# Side-chain substitutions in a minibinder against NirD

The target is NirD, the small subunit of a nitrite reductase from Bacillaceae. Its binding site lies mostly on β-strands, with some helix and loop alongside.

Target sequence: MFKTITRIPVAHYSNLKERKGFSIKIDQIEIALFKLSNGKIFAIENRSPIPKGGVLSKGIINGEYLYCPVYDLKISLADGKVQEPESGKVRTFKVEIKENIVFIVL

Starting binder, 88 residues: SEEDQIKAISKFASILDKLREEAEELDATLTLGDFAPVYDEDTGKIEFPSQITITIIPDDGSEPLKIIIIVTTDGNGKPTFTVKEVSN

Computed backbone of the complex, before any changes:
């Protein structure tokens, strides 16, 4: 099954703050974007994997993990997997950087 | 031209950078409307709709800010952006 891949420009890479979640809604999908201190950018759906899990874009970044301490959530940004004792997975999105411009791949 | 496409993408990204900064100050979510610019890797071209609506929605339930970007292209295909904040 083949789908058209779209690339949507959302920011200049150099202007993104490290460890600060950015929430942007595109095509009815709310996406949380994070720039780590090592310069890597991860994008996940900004929708909690548990019913009362809060807003993921407001979570705390440490390493490649997102922490939502009010709800005892720890999520791997690389693959979206919720760490024990919770379970579940958060949708991830590919991010591309070209000429200092950040694109979200949908 | 390729250089013109990169400049257009960068100009739009700069507008979004400013709006992101405003959204951060308001603890808000930035929403792109149904018609977003799309970069086509195969052609190296970006396609802008004639109008882009961006809404900044504060998390505390405060009134959203609505921004309209009007995109006008000249005879060479170079886009010009006019940014309007819509009140009420």
């Amino acid at each position: 099954m083949f789908k058209t891949i779209t690339r949507i420009p959302v920011a200049h890479y150099s202007n993104l703050k490290e460890r600060k979640g950015f929430s942007i809604k595109i095509d009815q999908i709310e996406i949380a974007l994070f720039k780590l201190s090592n310069g890597k950018i991860f994008a996940i759906e900004n929708r909690s994997p548990i019913p009362k899990g809060g807003v993921l874009s407001k979570g705390i970044i440490n390493g490649e993990y997102l922490y939502c301490p009010v709800y005892d959530l720890k999520i791997s940004l690389a693959d979206g997997k919720v760490q024990e004792p919770e379970s579940g997975k958060v949708r991830t999105f590919k991010v591309e950087i070209k000429e200092n411009i950040v694109f979200i791949v949908l | 031209s390729e250089e013109d496409q990169i400049k257009a993408i960068s100009k739009f990204a700069s507008i979004l950078d400013k709006l992101r900064e405003e959204a951060e100050e308001l603890d808000a979510t930035l929403t792109l409307g149904d018609f977003a610019p799309v970069y086509d890797e195969d052609t190296g071209k970006i396609e802008f709709p004639s109008q882009i609506t961006i809404t900044i929605i504060p998390d505390d339930g405060s009134e959203p800010l609505k921004i309209i970007i009007i995109v006008t292209t000249d005879g060479n295909g170079k886009p010009t952006f006019t940014v309007k904040e819509v009140s009420n």

The binder's first helix lies across target P9 to H12, N15 and F22. Its first strand pairs with target S23 and K25, and its second with target R7. Every structure here is a computed model, and every binding outcome is a prediction rather than a measurement. Each variant is built on the running best, initially the starting binder.

## S14D, R20M, V38A and Y39D

Binder S14 grazes target H12, R20 hydrogen-bonds to target N15's backbone and touches L16 and F22, and V38 rests on target T6. Binder Y39 pairs with target R7, packs against F103 and hydrogen-bonds to K98. The predicted effect on binding, judged against the running best, is a reduction.

The pose shifts. D14 hydrogen-bonds to target H12 and M20 keeps only target F22, while A38 and D39 largely disengage. Losing the second strand's hold may explain the drop, though no substitution is isolated.

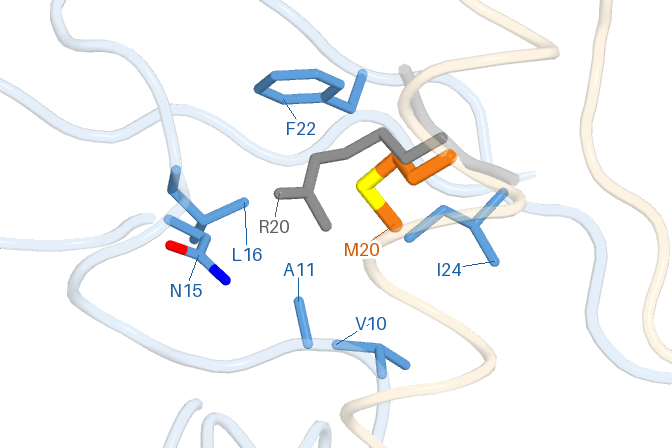
R20M near target N15, L16 and F22, with the old side chain gray, the new one orange and target residues blue. The close-ups each come from a single predicted structure, whose polar contacts are dashed; the text follows the consensus of the predictions, so the two can differ.

## R20V, E21N, T31V and V38I

Binder R20 meets target N15, L16 and F22, while E21 has no lasting contact. Binder T31 and V38 touch target K25 and T6 respectively. Carrying these substitutions, the binder is predicted to interact more strongly than the running best.

V20 packs against target F22, N21 hydrogen-bonds to target N15, and V31 and I38 keep their partners. Binder E24 also reaches target F22. A compact hydrophobe beside that ring and an amide facing N15 plausibly help, but the credit belongs to the set. All four carry forward.

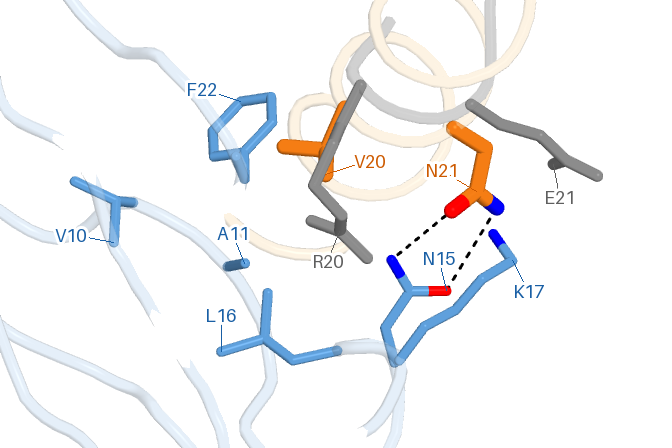
R20V and E21N near target N15, L16 and F22.

## A13P

Binder A13 sits in the helix against target A11 and H12. In short, A13P sends predicted binding sharply downward.

P13 keeps both contacts and adds target I101, so lost packing is not the explanation. Proline lacks the backbone NH a helix needs and probably strains it.

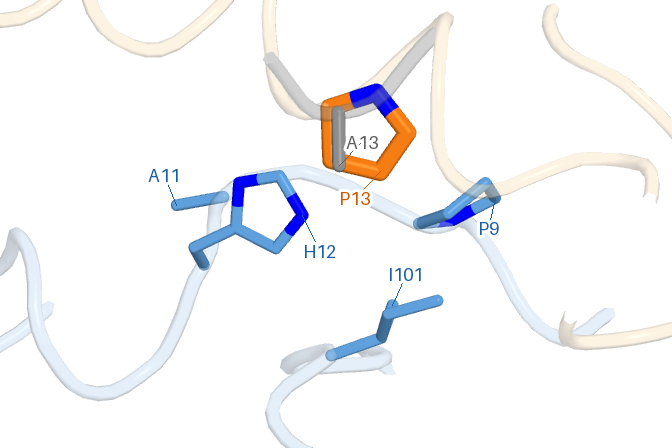
A13P near target A11, H12 and I101.

## S10Y, N21Y, T29V and P37L

Binder S10 hydrogen-bonds to target H12, N21 to target N15, and T29 to target S23 and E30. Binder P37 only brushes target R7 to P9. The computed effect on binding is a large reduction from the running best.

The model finds no reliable placement, so new contacts cannot be read. Replacing three small hydrogen-bonding residues at once, two with bulky rings, may be too disruptive.

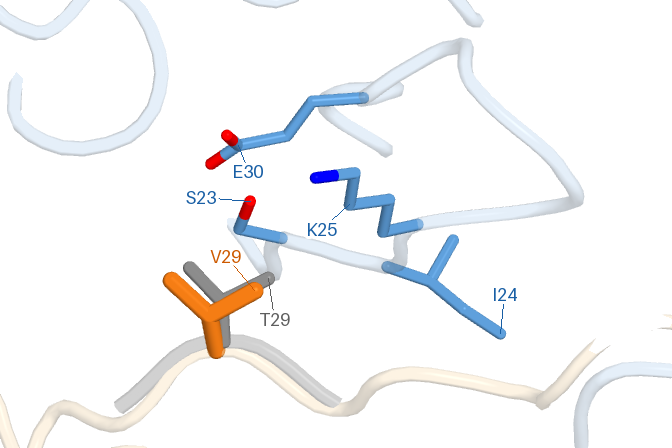
T29V near target S23, I24, K25 and E30.

## F12Y

Binder F12 lies against target P9. With F12Y, the modelled interaction is stronger than that of the running best.

Y12 keeps this contact, a familiar pairing of aromatic ring and proline. Binder I46 now touches target P9 too, while A13 loses target A11. The hydroxyl has no evident target partner, so the contacts only partly explain the gain. F12Y joins the running best.

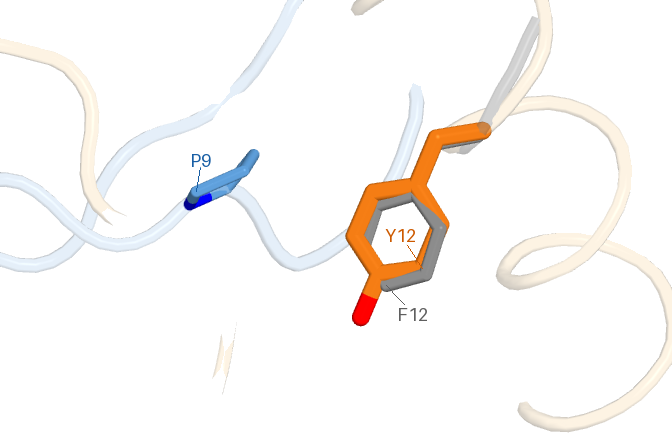
F12Y beside target P9.

## S10N

Binder S10 hydrogen-bonds to target H12. The upshot for S10N is essentially no change in predicted binding.

N10 makes the same bond, suggesting that another small polar side chain can do this job. The running best retains serine.

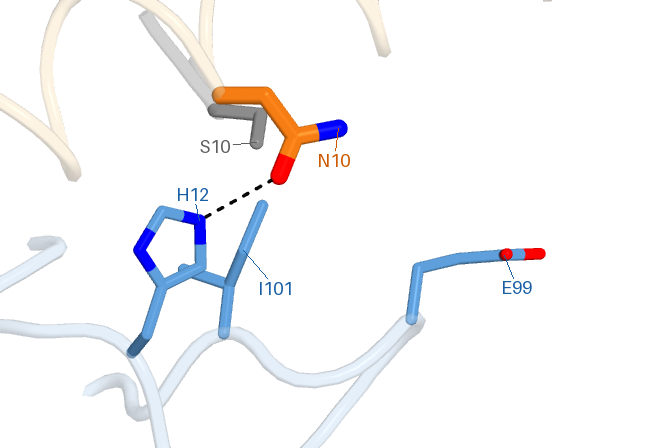
S10N near target H12, E99 and I101.

## D17V

Binder D17 hydrogen-bonds to both the backbone and side chain of target H12, and also contacts target N15. The predicted effect of D17V on binding is a large reduction.

The binder no longer settles into a dependable pose. Valine has no side-chain acceptors, so the aspartate's bonds to target H12 likely anchor the helix.

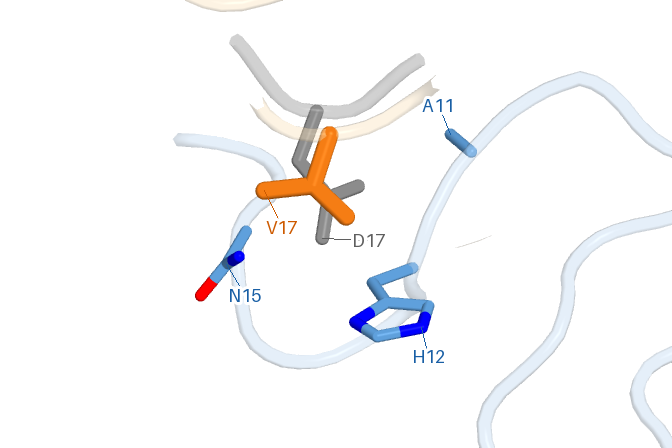
D17V near target A11, H12 and N15.

## A13E, V31A, Y39G and E41F

Binder A13 touches target H12, and V31 target K25. Binder Y39 covers target R7, K98 and F103, while E41 forms a salt bridge with target R7 near the like-charged E96. This variant's predicted interaction is much weaker than that of the running best.

E13 hydrogen-bonds to target A11's backbone, A31 keeps its contact, and G39 retains only backbone pairing. F41 takes over the tyrosine's packing partners but cannot form the salt bridge. Binder S10 and Y12 lose target H12 and P9 respectively, so crowding at position 13 may also contribute.

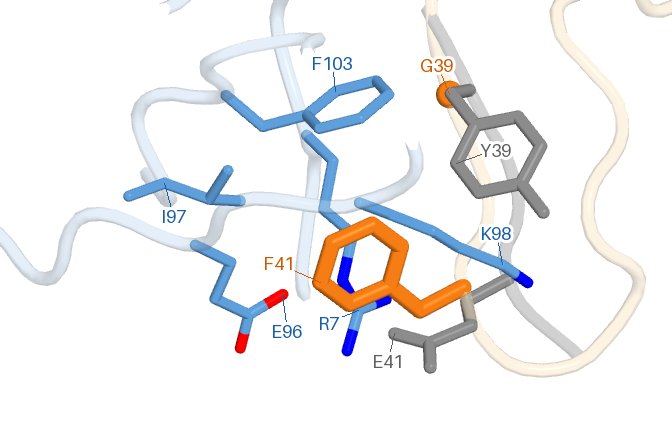
E41F and Y39G near target R7, E96, K98 and F103.

## L32V

Binder L32 packs against target I24 and I26 and pairs with K25's backbone. For L32V, the predicted direction of binding is flat.

V32 preserves all of this, presumably because valine is also hydrophobic and suits strands. Leucine stays.

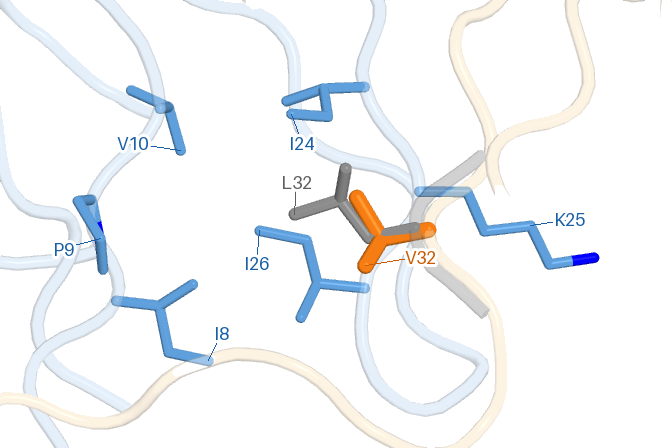
L32V near target I24, K25 and I26.

## V20K, A28V, L30I and A36V

Binder V20 touches target F22, and L30 packs against target F22 and I24 while pairing with S23 and K25. Binder A28 and A36 skim target S23 and I8 respectively. Judged against the running best, the predicted effect is a large reduction in binding.

The new residues keep those contacts, and V36 packs more fully against target I8. However, binder N21 loses target N15 and E24 loses target F22. Lysine may disturb that patch, but the contacts do not single out a cause.

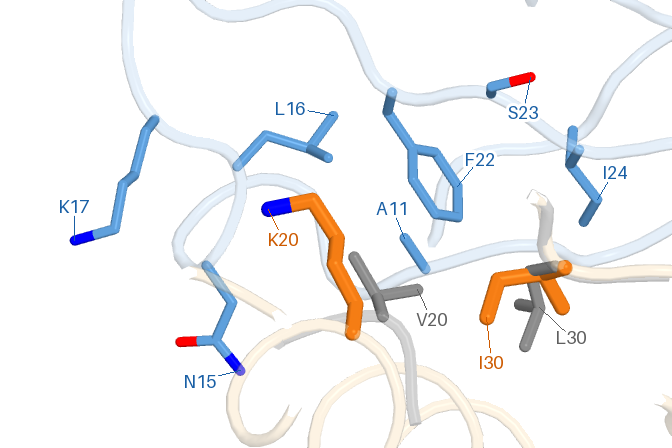
L30I and V20K near target F22, S23 and I24.

## A13L

Binder A13 now packs only against target H12. Carrying A13L, the binder is expected to interact more weakly than the running best.

L13 touches target P9 through H12 and I101, yet binder Y12 loses target P9 and E24 loses target F22. The extra bulk seems to nudge the helix off its other contacts.

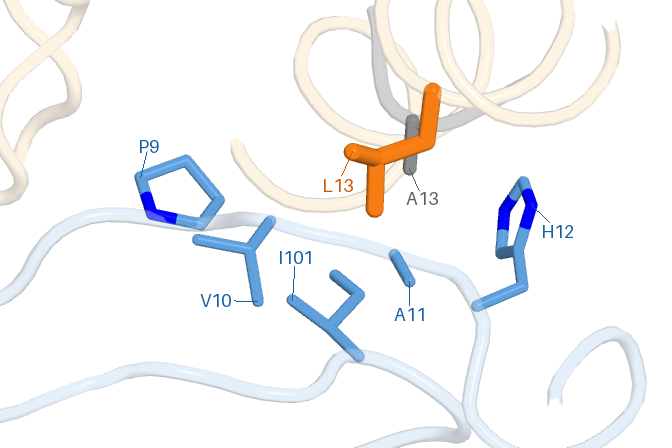
A13L near target P9, A11, H12 and I101.

## D17H, V20L, T29N and L30Y

Binder D17 bonds to target H12 and N15, and T29 to target S23 and E30. Binder V20 and L30 flank target F22. Taken together, the substitutions move predicted binding steeply downward.

No trustworthy pose emerges. Removing the aspartate is a likely contributor, given D17V, and larger residues around target F22 could add crowding.

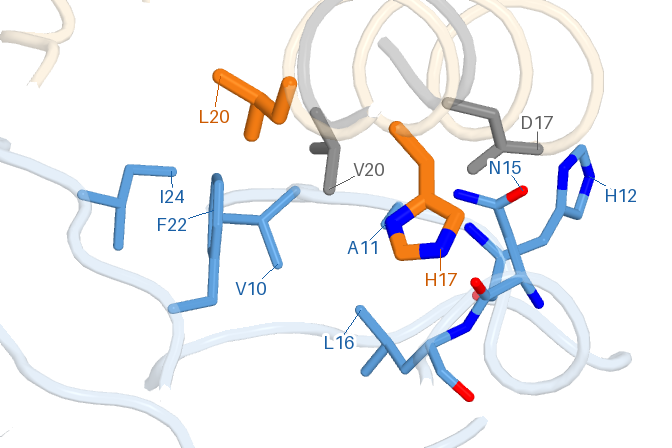
D17H and V20L near target H12, N15 and F22, with the variant laid onto the earlier design's pose.

## S10G, Y12F, P37L and E41K

Binder S10 bonds to target H12, Y12 rests on target P9, P37 skims target R7 to P9, and E41 forms its salt bridge with target R7. The modelled effect on binding is a reduction from the running best.

F12 and L37 both touch target P9, but G10 loses the hydrogen bond, K41 disengages and binder Y39 unpairs from target R7. Lysine may be repelled by that arginine, and the set also undoes the favorable F12Y.

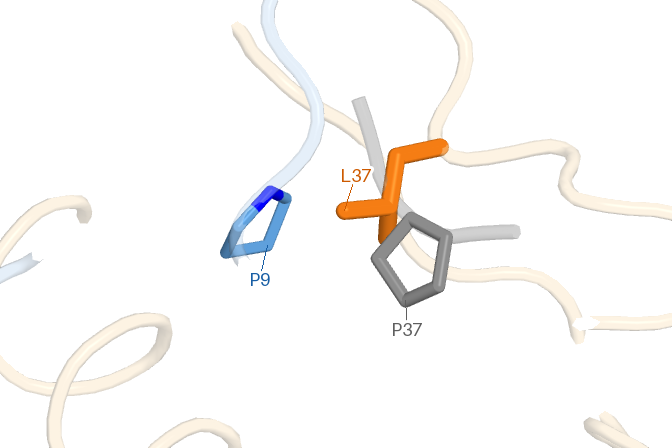
P37L beside target P9.

## S10L

The binder's S10 hydroxyl bonds to target H12. With S10L, the predicted interaction is far weaker than that of the running best.

L10 packs against target I101 instead. Since asparagine keeps the bond and is tolerated, polarity appears to matter more here than added hydrophobic contact.

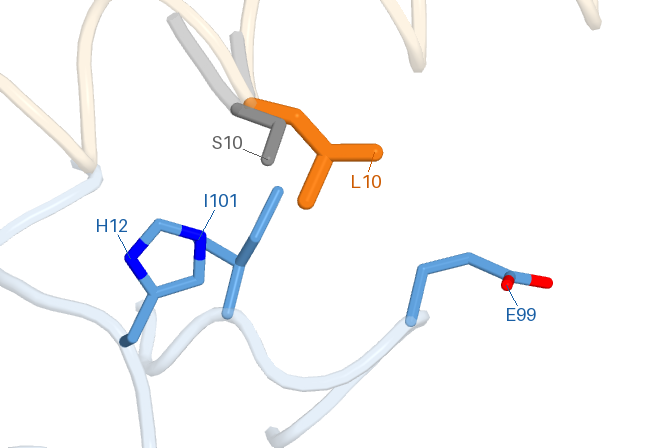
S10L near target H12, E99 and I101.

## D17H

Binder D17 holds target H12 and N15 through hydrogen bonds. The net result of D17H alone is a steep fall in predicted binding.

H17 packs against target N15 and F22 without those bonds. Binder N21 loses target N15, and E24 loses target K17 and F22. With valine also disfavored, the position seems to need aspartate's short carboxylate, and polarity alone is not enough.

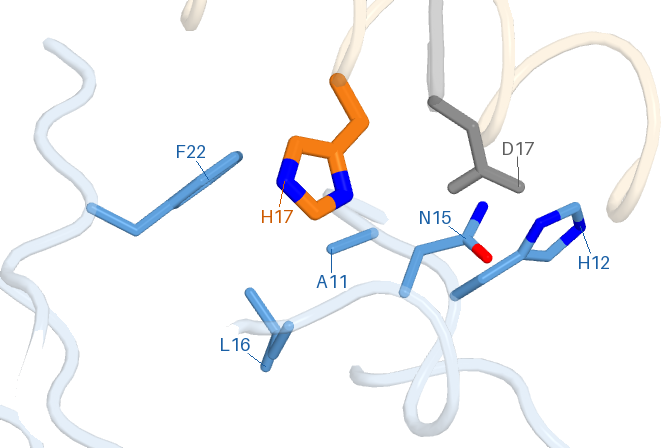
D17H near target H12, N15 and F22.

## A13N

Binder A13 presents its methyl group to target H12. The predicted effect of A13N, judged against the running best, is a reduction in binding.

N13 adds a hydrogen bond to target A11's backbone, while binder Y39 loses target K98. The contacts offer no clear explanation, but asparagine is larger than alanine and a poorer helix former.

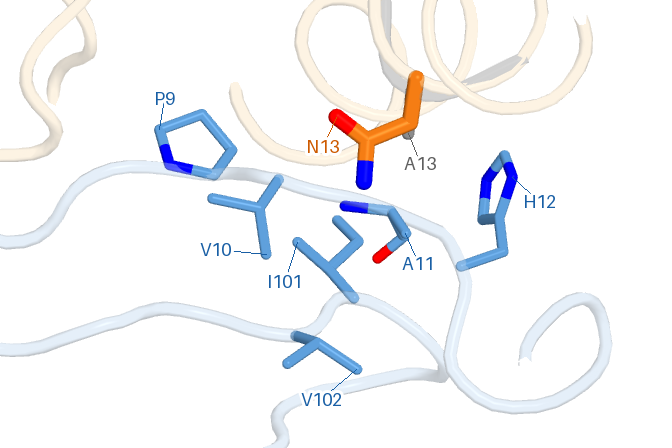
A13N near target A11 and H12.

## E2V, S10G, A13L and Y39H

Binder E2 forms a salt bridge with target K98, S10 and A13 meet target H12, and Y39 spans target R7, K98 and F103. This combination gives a much weaker predicted interaction than the running best.

V2 and H39 both lose target K98, G10 cannot keep the hydrogen bond, and L13 spreads onto target P9 as binder Y12 leaves it. A13L is unfavorable alone, and the other losses probably compound it.

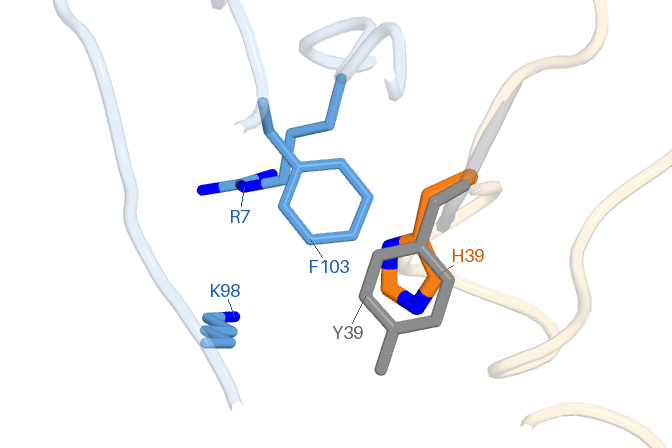
Y39H near target R7, K98 and F103.

## The final design and what NirD wants

The best design overall carries F12Y, R20V, E21N, T31V and V38I. Its interface is modelled with confidence, and it is predicted to bind better than the starting binder.

Final sequence: SEEDQIKAISKYASILDKLVNEAEELDATLVLGDFAPIYDEDTGKIEFPSQITITIIPDDGSEPLKIIIIVTTDGNGKPTFTVKEVSN

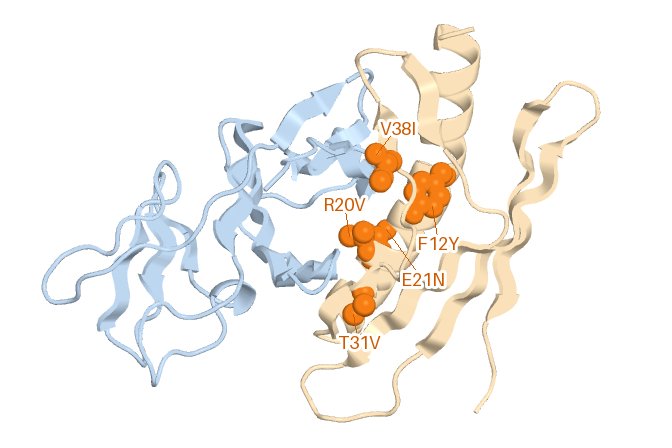
The final complex, with the target pale blue, the binder pale orange and side chains that differ from the start as orange spheres.

The clearest preferences are on the binder helix around target H12. The predictions favor aspartate at binder position 17, serine or asparagine at 10, and alanine at 13. At 12, tyrosine is preferred to phenylalanine against target P9. Binder V20 beside target F22 and N21 facing target N15 are favored as part of a set with V31 and I38.

On the binder strands, the models favor keeping the backbone pairing with target R7, S23 and K25, with leucine or valine at 32 against target I24 and I26. Combined variants also suggest, less firmly, retaining binder T29 by target E30, and Y39 and E41 by target R7.

The predictions argue against proline or larger residues at binder position 13, replacing the hydrogen bonds at 10 or 17 with packing, and possibly a positive charge at 41. On this surface, extra contacts tend not to pay when they displace existing ones.